The target is an anti-sigma factor antagonist from Leptospiraceae, possibly a single domain of the full protein. The site centers on a loop running from F95 to D100, with helices on either side. It combines nonpolar residues, including I83, I97, F98, P99 and L110, with many acidic ones, including E87, E96, E106, D111 and D114.

Target sequence: MDVQVKDDIRIIKFSGAILKVDSDEIEKELSKLTQSSVKKIILDLTKVHNICSTALGIFVATKRKLKPMNGDIKVIVVDEDLIQLFEITMLDKVFEIFPDLSAAMEGFQLDEEDSN

The binder is a nanobody, starting from this sequence: QVQLVESGGGLVQAGGSLRLSCAASGRPISVYDMGWFRQAPGKERDIVAAISNVGGRAYYADSVKGRFTISRDNAKNTVYLQMNSLKPEDTAVYYCNAGRNFGGGGPGVASWGQGTQVTVSS

Co-folded model of the target and the binder:
């Protein structure tokens, strides 16, 4: 799990399989971000091919914590099986999903423009 | 704000083909789910096809399945609708639409083109 910073956005990059054993670290790192002034998070799943339900639940909970702060969490997903997982579980109705980082960052820019 | 301009409409005989184009400017279409809608005289505007910004998944109205194909070219910032085996019932103004995550995870704001007329004669 790697964290990058661009402007006021935190980009969290995962790779391979996100398993239940990883979930405590993920929750800890996301809690640090939501307890700070960070309002904009991008989950970069471009190198991810599998995610456990516990980790998905943590991502949903993080979005809920950001909502009252006018924040959001956006997801980059490219793996076809993972895209299908988001569709079947209706997580594509929870998260705005994007094909690359540039598109996800543009999504936040559009949010700023729409709120003015 | 994304601006959309449709082209490729015209008059065609039944059984013929047309390819519609929707050129986008102002924003890359990679951020949007894209769709085609149509409105016949005296009718409501109905969905024809949509294509996801992720994975290129396409959705079609039952009336056009197997005859129409939606596609996108993010590098050219353009969306297409290939219309084959056209019927007089396909006569309508066709509109391109850009929306954010039609599945409901985003703000749902849509942008529309001005439309292009397709007329199918018997």
């Amino acid at each position: 799990m790697d964290v990058q910073v661009k402007d006021d956005i935190r980009i969290i990059k995962f790779s391979g399989a996100i398993l239940k054993v990883d979930s405590d670290e993920i929750e800890k790192e996301l809690s640090k971000l939501t307890q700070s002034s960070v309002k904009k998070i991008i989950l970069d799943l471009t190198k991810v091919h599998n995610i456990c339900s516990t980790a998905l639940g943590i991502f949903v909970a993080t979005k809920r914590k950001l909502k009252p702060m006018n924040g959001d969490i956006k997801v980059i997903v490219v793996d076809e099986d993972l895209i299908q997982l988001f569709e079947i579980t209706m997580l594509d109705k929870v998260f705005e999903i994007f094909p690359d980082l540039s598109a996800a960052m543009e999504g936040f820019q559009l949010d700023e423009e729409d709120s003015n | 704000q994304v601006q959309l301009v449709e082209s490729g409409g015209g008059l065609v005989q039944a059984g013929g083909s047309l390819r519609l184009s929707c050129a986008a400017s102002g924003r890359p279409i990679s951020v949007y789910d894209m769709g085609w809608f149509r409105q016949a005289p005296g009718k409501e505007r109905d969905i024809v096809a949509a294509i996801s910004n992720v994975g290129g998944r396409a959705y079609y109205a039952d009336s056009v399945k197997g005859r129409f194909t939606i596609s996108r070219d993010n590098a050219k910032n353009t969306v297409y609708l290939q219309m084959n085996s056209l019927k007089p019932e396909d006569t309508a103004v066709y509109y391109c639409n850009a929306g954010r995550n039609f599945g409901g995870g985003g703000p749902g704001v849509a942008s529309w083109g001005q439309g292009t007329q397709v007329t199918v004669s018997s």

Numbering is sequential along each chain and follows no antibody scheme. All structures and outcomes here are computed, and none is confirmed by experiment. Each mutant is built on the reference, the best design so far, and compared with it.

R100S replaces a CDR3 arginine that forms salt bridges with target E96, D111 and D114, hydrogen-bonds to the G107 backbone and lies against L110. The short version for R100S: much worse predicted binding. The mutant cannot be placed on the target with confidence. Serine probably lacks the reach and charge to anchor CDR3 among these acids.

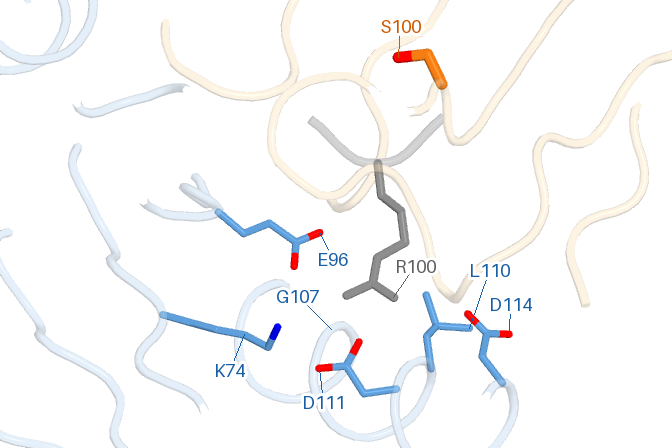
R100S is overlaid on the earlier pose near target E96, D111 and D114, with the old side chain gray, the new one orange and target residues blue. Only one of the repeated predictions is pictured each time, with dashes for its possible hydrogen bonds; the text follows the consensus of the predictions, so the two can differ.

N53G removes a CDR2 side chain where the binder hydrogen-bonds to the backbone of target I97. Relative to the reference, N53G makes the predicted interaction far weaker. No reliable pose emerges, which suggests that asparagine helps align CDR2 with the target loop.

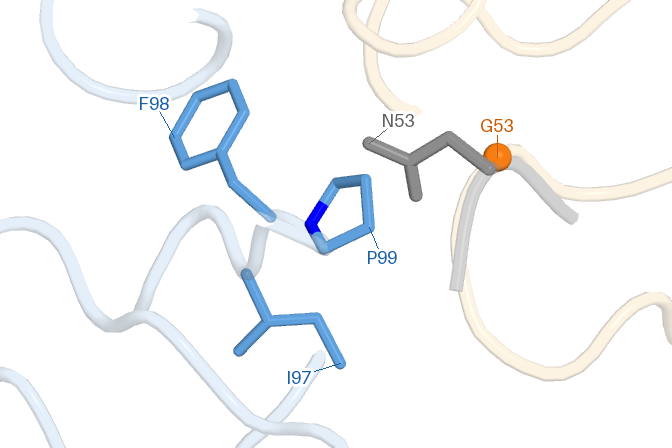
N53G is shown with target I97, F98 and P99.

V54I enlarges a CDR2 valine nestled among target V77, I83, I97, F98 and P99. After V54I, the binder is predicted to bind much more loosely. Its placement is again uncertain. The nonpolar hollow may have little room for another carbon.

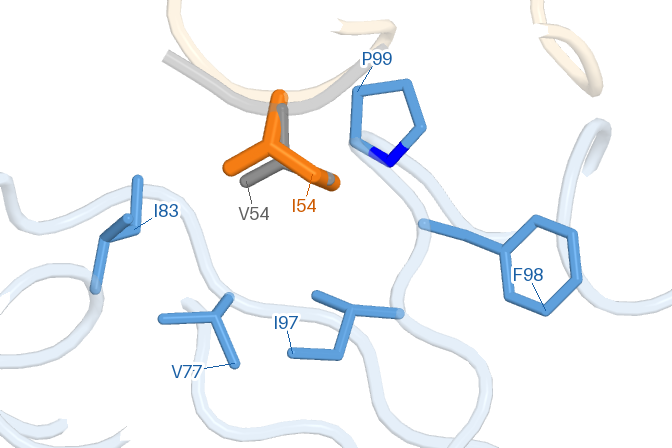
V54I is shown with target V77, I83, I97, F98 and P99.

P28R and S30I change CDR1, where the proline rests against target E106 and the serine grazes P99 and A103. The short version for this pair: better predicted binding. Binder R28 forms a salt bridge with target E106 and a hydrogen bond with S102, while binder I30 settles against P99 and A103. Both suit their surroundings, though their shares of the gain are unknown. This mutant becomes the reference.

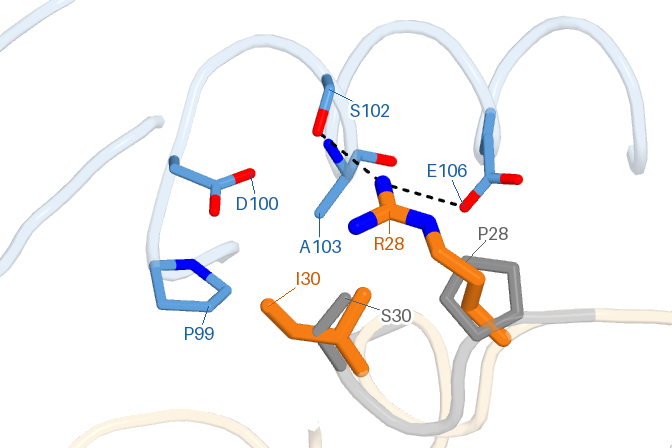
P28R and S30I are shown with target P99, S102, A103 and E106.

I29L, Y32F and V54I come together. In CDR1, I29 has no lasting target contact and Y32 touches target L110, while V54 sits against target I83, I97, F98 and P99. Relative to the reference, the predicted interaction is weaker. The replaced positions keep their contacts. Binder R28 gains a salt bridge to target D100, but binder V31 loses L110. V54I is a suspect, given its earlier result.

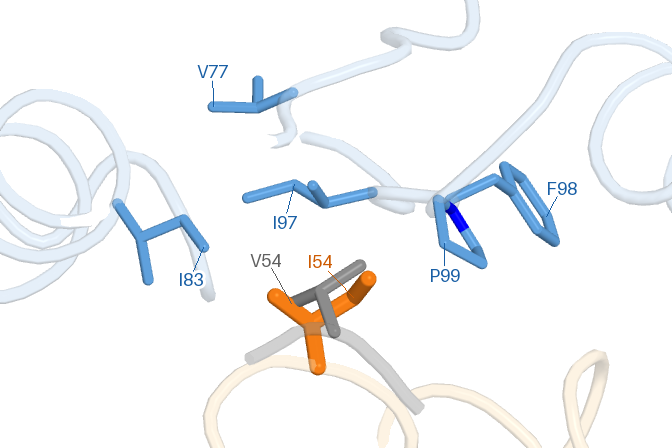
V54I is shown within this mutant, beside target I83, I97, F98 and P99.

V54I now returns alone, replacing the same valine in the same hollow. After V54I, the binder is predicted to bind more loosely. Isoleucine retains target I83, I97 and F98 but loses P99. The penalty appears on both backgrounds, pointing to a poor fit of shape.

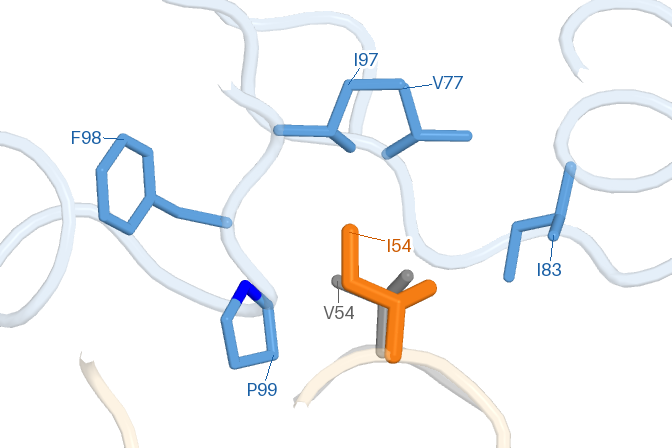
V54I is shown with target I83, I97, F98 and P99.

R28P and V54S remove the arginine bonded to target S102 and E106 and the valine in the hollow. The short version for this pair: much worse predicted binding. No dependable pose results. Losing a salt bridge and placing a small polar group among nonpolar ones could both contribute.

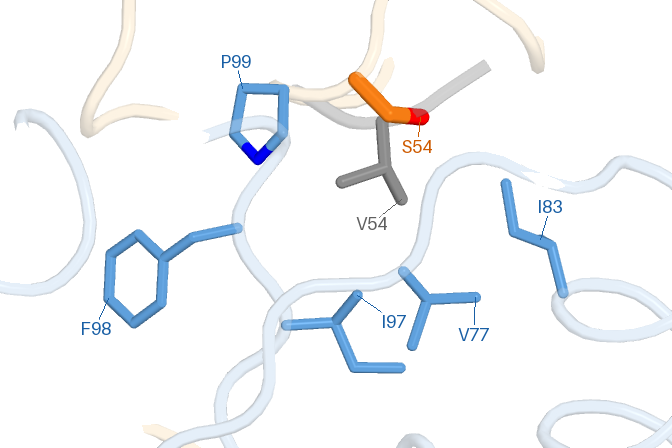
V54S is shown with target I83, I97, F98 and P99.

G104H adds a side chain to a CDR3 glycine that only brushes target K93. Relative to the reference, G104H makes the predicted interaction neither stronger nor weaker. Histidine lies against target E87 and D92 and hydrogen-bonds to both. The cost of stripping water from these acids may cancel the benefit, and the reference stands.

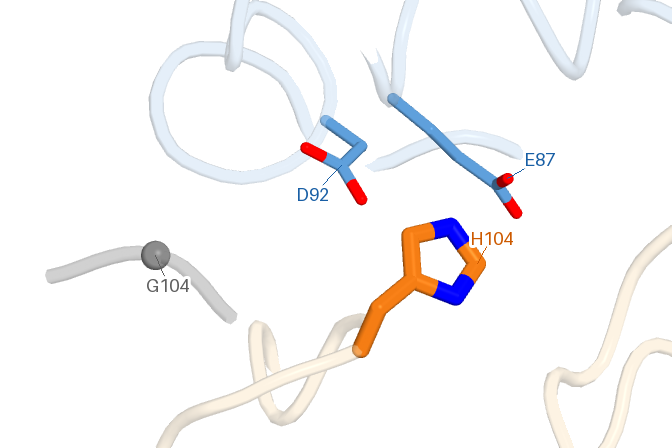
G104H is shown near target E87 and D92, with the old binder overlaid on the new pose.

V31I, G55Y and G103Y enlarge a residue in each CDR. V31 contacts target A103, E106 and L110, G55 skims E80 and I83, and G103 skims K93. After these replacements, the binder is expected to bind much more loosely. Binder I31 keeps its partners, Y55 meets target I83 and Y103 remains peripheral. However, binder I30, V54 and R57 lose target A103, P99 and I83, respectively. The added bulk may unseat the neighbors.

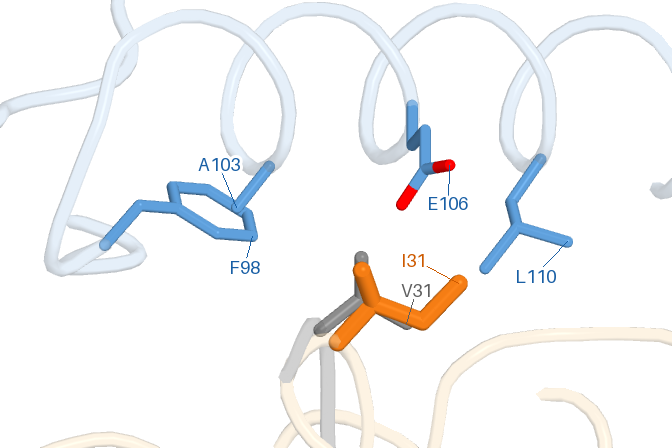
V31I is shown with target F98, A103, E106 and L110.

F102K replaces a CDR3 phenylalanine that has no persistent target contact. The short version for F102K: better predicted binding. Lysine forms salt bridges with target D111 and D114. Binder V31 also gains target F98, while binder Y32 eases away from L110. The gain probably comes from bringing more positive charge to the acids that binder R100 already engages. F102K joins the reference.

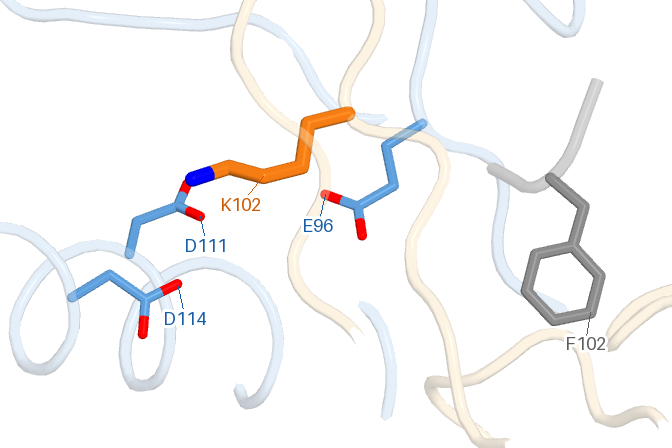
F102K is shown near target E96, D111 and D114, with the old binder overlaid on the new pose.

V54L changes the valine that touches target I83, I97, F98 and P99. Relative to the reference, V54L makes the predicted interaction weaker. Leucine keeps only I97 and P99, and contacts gained elsewhere do not compensate. Its longer, differently branched side chain seems to fit the hollow less well.

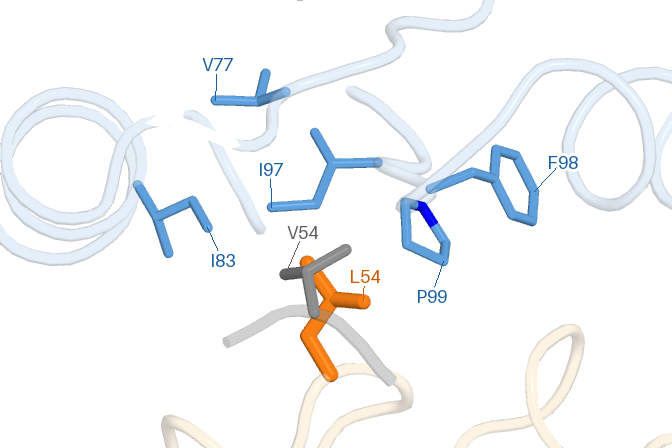
V54L is shown with target I83, I97, F98 and P99.

Y32R and V54M replace the tyrosine now grazing target L110 and, again, the valine in the hollow. After this pair, the binder is predicted to bind much more loosely. Binder R32 reaches target L110 and forms a salt bridge with D114, but binder M54 misses I83. Binder R57 trades its salt bridge with target E87 for one with D92, near the like-charged K93, and binder N101 loses its hydrogen bond to the D92 backbone. Methionine may displace CDR2, although neither replacement is tested alone.

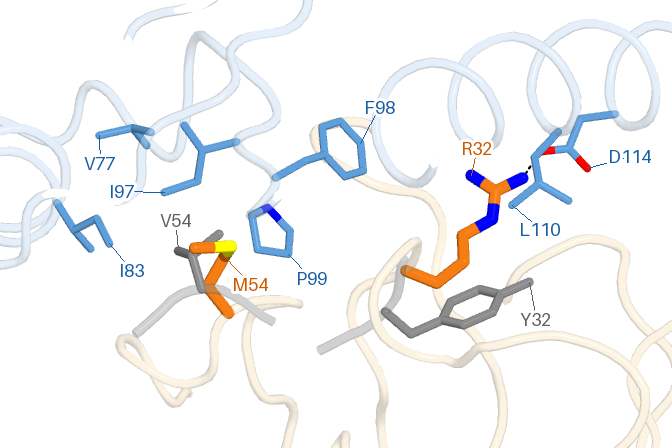
Y32R and V54M are shown with target I83, I97, F98, P99, L110 and D114.

N53G and K102R replace the asparagine bonded to the target I97 backbone and the lysine paired with target D111 and D114. The short version for this pair: much worse predicted binding. Binder R102 preserves the salt bridges, whereas G53 loses contact with the target. N53G is the more probable cause, since it was also harmful alone.

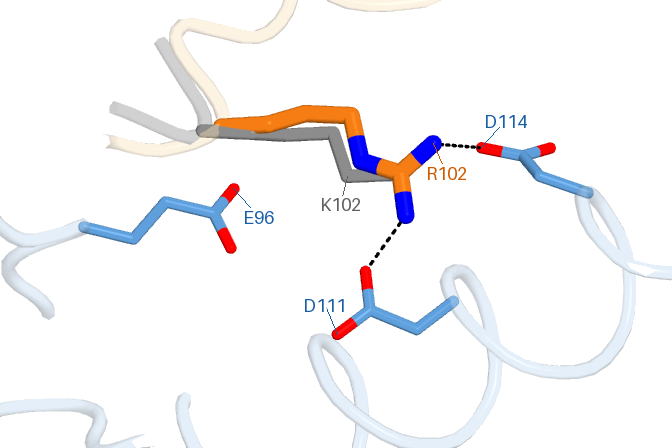
K102R is shown with target E96, D111 and D114.

Y32F, G106P and A110V come next. Binder Y32 grazes target L110, while binder G106 and A110, both in CDR3, have no stable target contact. Relative to the reference, the predicted interaction is stronger. Binder F32 sits more fully against target L110, but P106 and V110 still make no regular contact. Closer nonpolar packing or a stiffer CDR3 could explain the gain, and the mutant cannot separate them. All three replacements enter the reference.

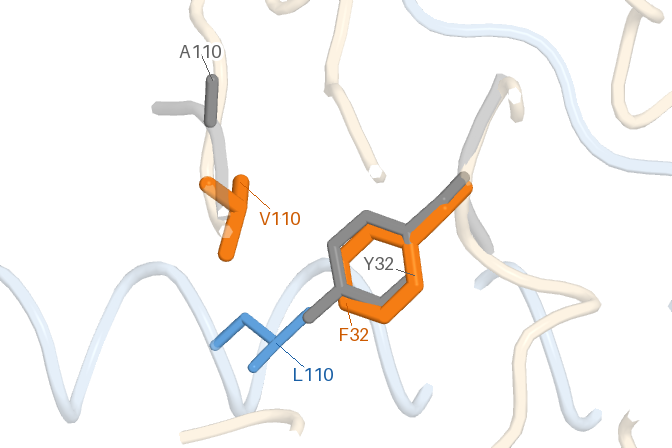
Y32F and A110V are shown with target L110.

G99N and G104L replace CDR3 glycines. G99 has no sustained target contact, and G104 now shares a backbone hydrogen bond with target K93. After this pair, the binder is expected to bind about as before. Binder N99 stays out of contact, while L104 keeps the backbone bond and touches target K63. Binder R57 loses target I83. Position 104 appears tolerant, and the reference is unchanged.

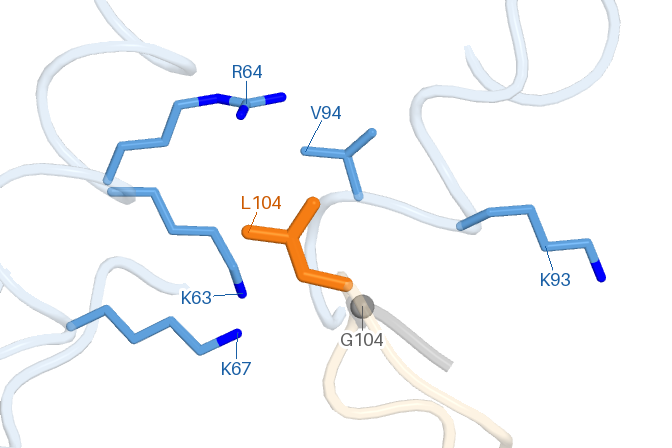
G104L is shown with target K63, K93 and V94.

R28L replaces the CDR1 arginine bonded to target S102 and E106. The short version for R28L: worse predicted binding. Leucine makes no lasting contact with the target. This single replacement supports the idea that the arginine's polar bonds contribute in their own right.

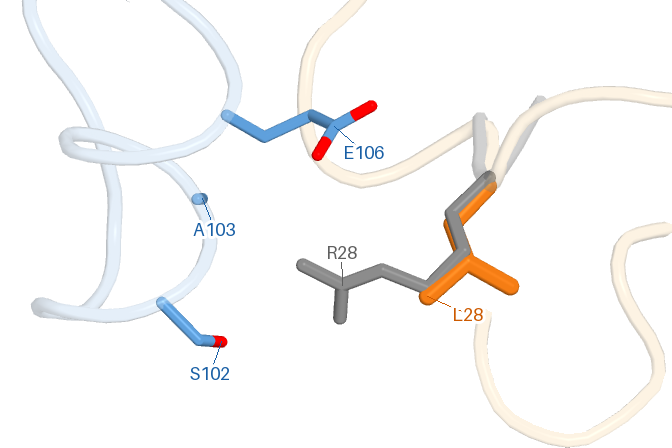
R28L is shown with target S102, A103 and E106.

R28P, I30S and G55L restore two starting residues and enlarge a CDR2 glycine. R28 bonds to target S102 and E106, I30 covers P99 and A103, and G55 brushes I83. Relative to the reference, the predicted interaction is far weaker. Binder P28 merely rests against target E106, and S30 hardly reaches P99 and A103. Binder L55 meets target E80 and I83, but binder V31, V54 and R57 lose target F98, P99 and I83, respectively. A weakened CDR1 and a crowded CDR2 may both be responsible.

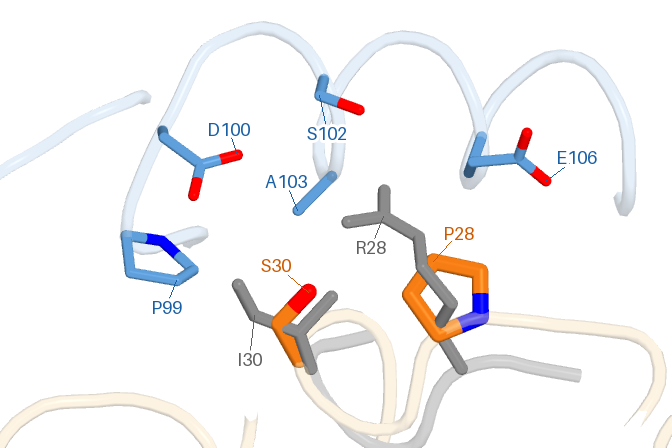
R28P and I30S are shown with target P99, S102, A103 and E106.

The best design overall carries P28R, S30I, Y32F, F102K, G106P and A110V. It is predicted to bind far better than the starting nanobody, with a confidently modelled interface.

Final sequence: QVQLVESGGGLVQAGGSLRLSCAASGRRIIVFDMGWFRQAPGKERDIVAAISNVGGRAYYADSVKGRFTISRDNAKNTVYLQMNSLKPEDTAVYYCNAGRNKGGGPPGVVSWGQGTQVTVSS

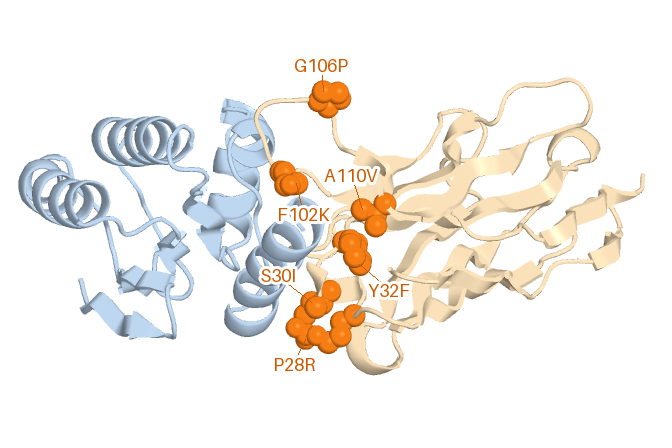
The final complex shows the target in pale blue, the binder in pale orange and the side chains that differ from the start as orange spheres.

Against this target, the predictions favor positive charge facing the acids: binder R100 and K102 at the E96, D111 and D114 patch, and binder R28 at E106. Binder R27 and R57 also form salt bridges, with target E106 and E113 and with E87, but are never varied. In CDR2, the predictions favor N53 against the target I97 backbone and V54 in the hollow of I83, I97, F98 and P99. Nonpolar binder residues at 30, 31 and 32 cover target P99, A103 and L110, although their separate contributions are unresolved.

The predictions disfavor removing the arginine at binder position 28 or 100, losing N53, and enlarging V54. Serine at 54 and bulky residues at 55 also look risky, though they appear only alongside other replacements. Added contacts at binder position 104 bring no predicted gain.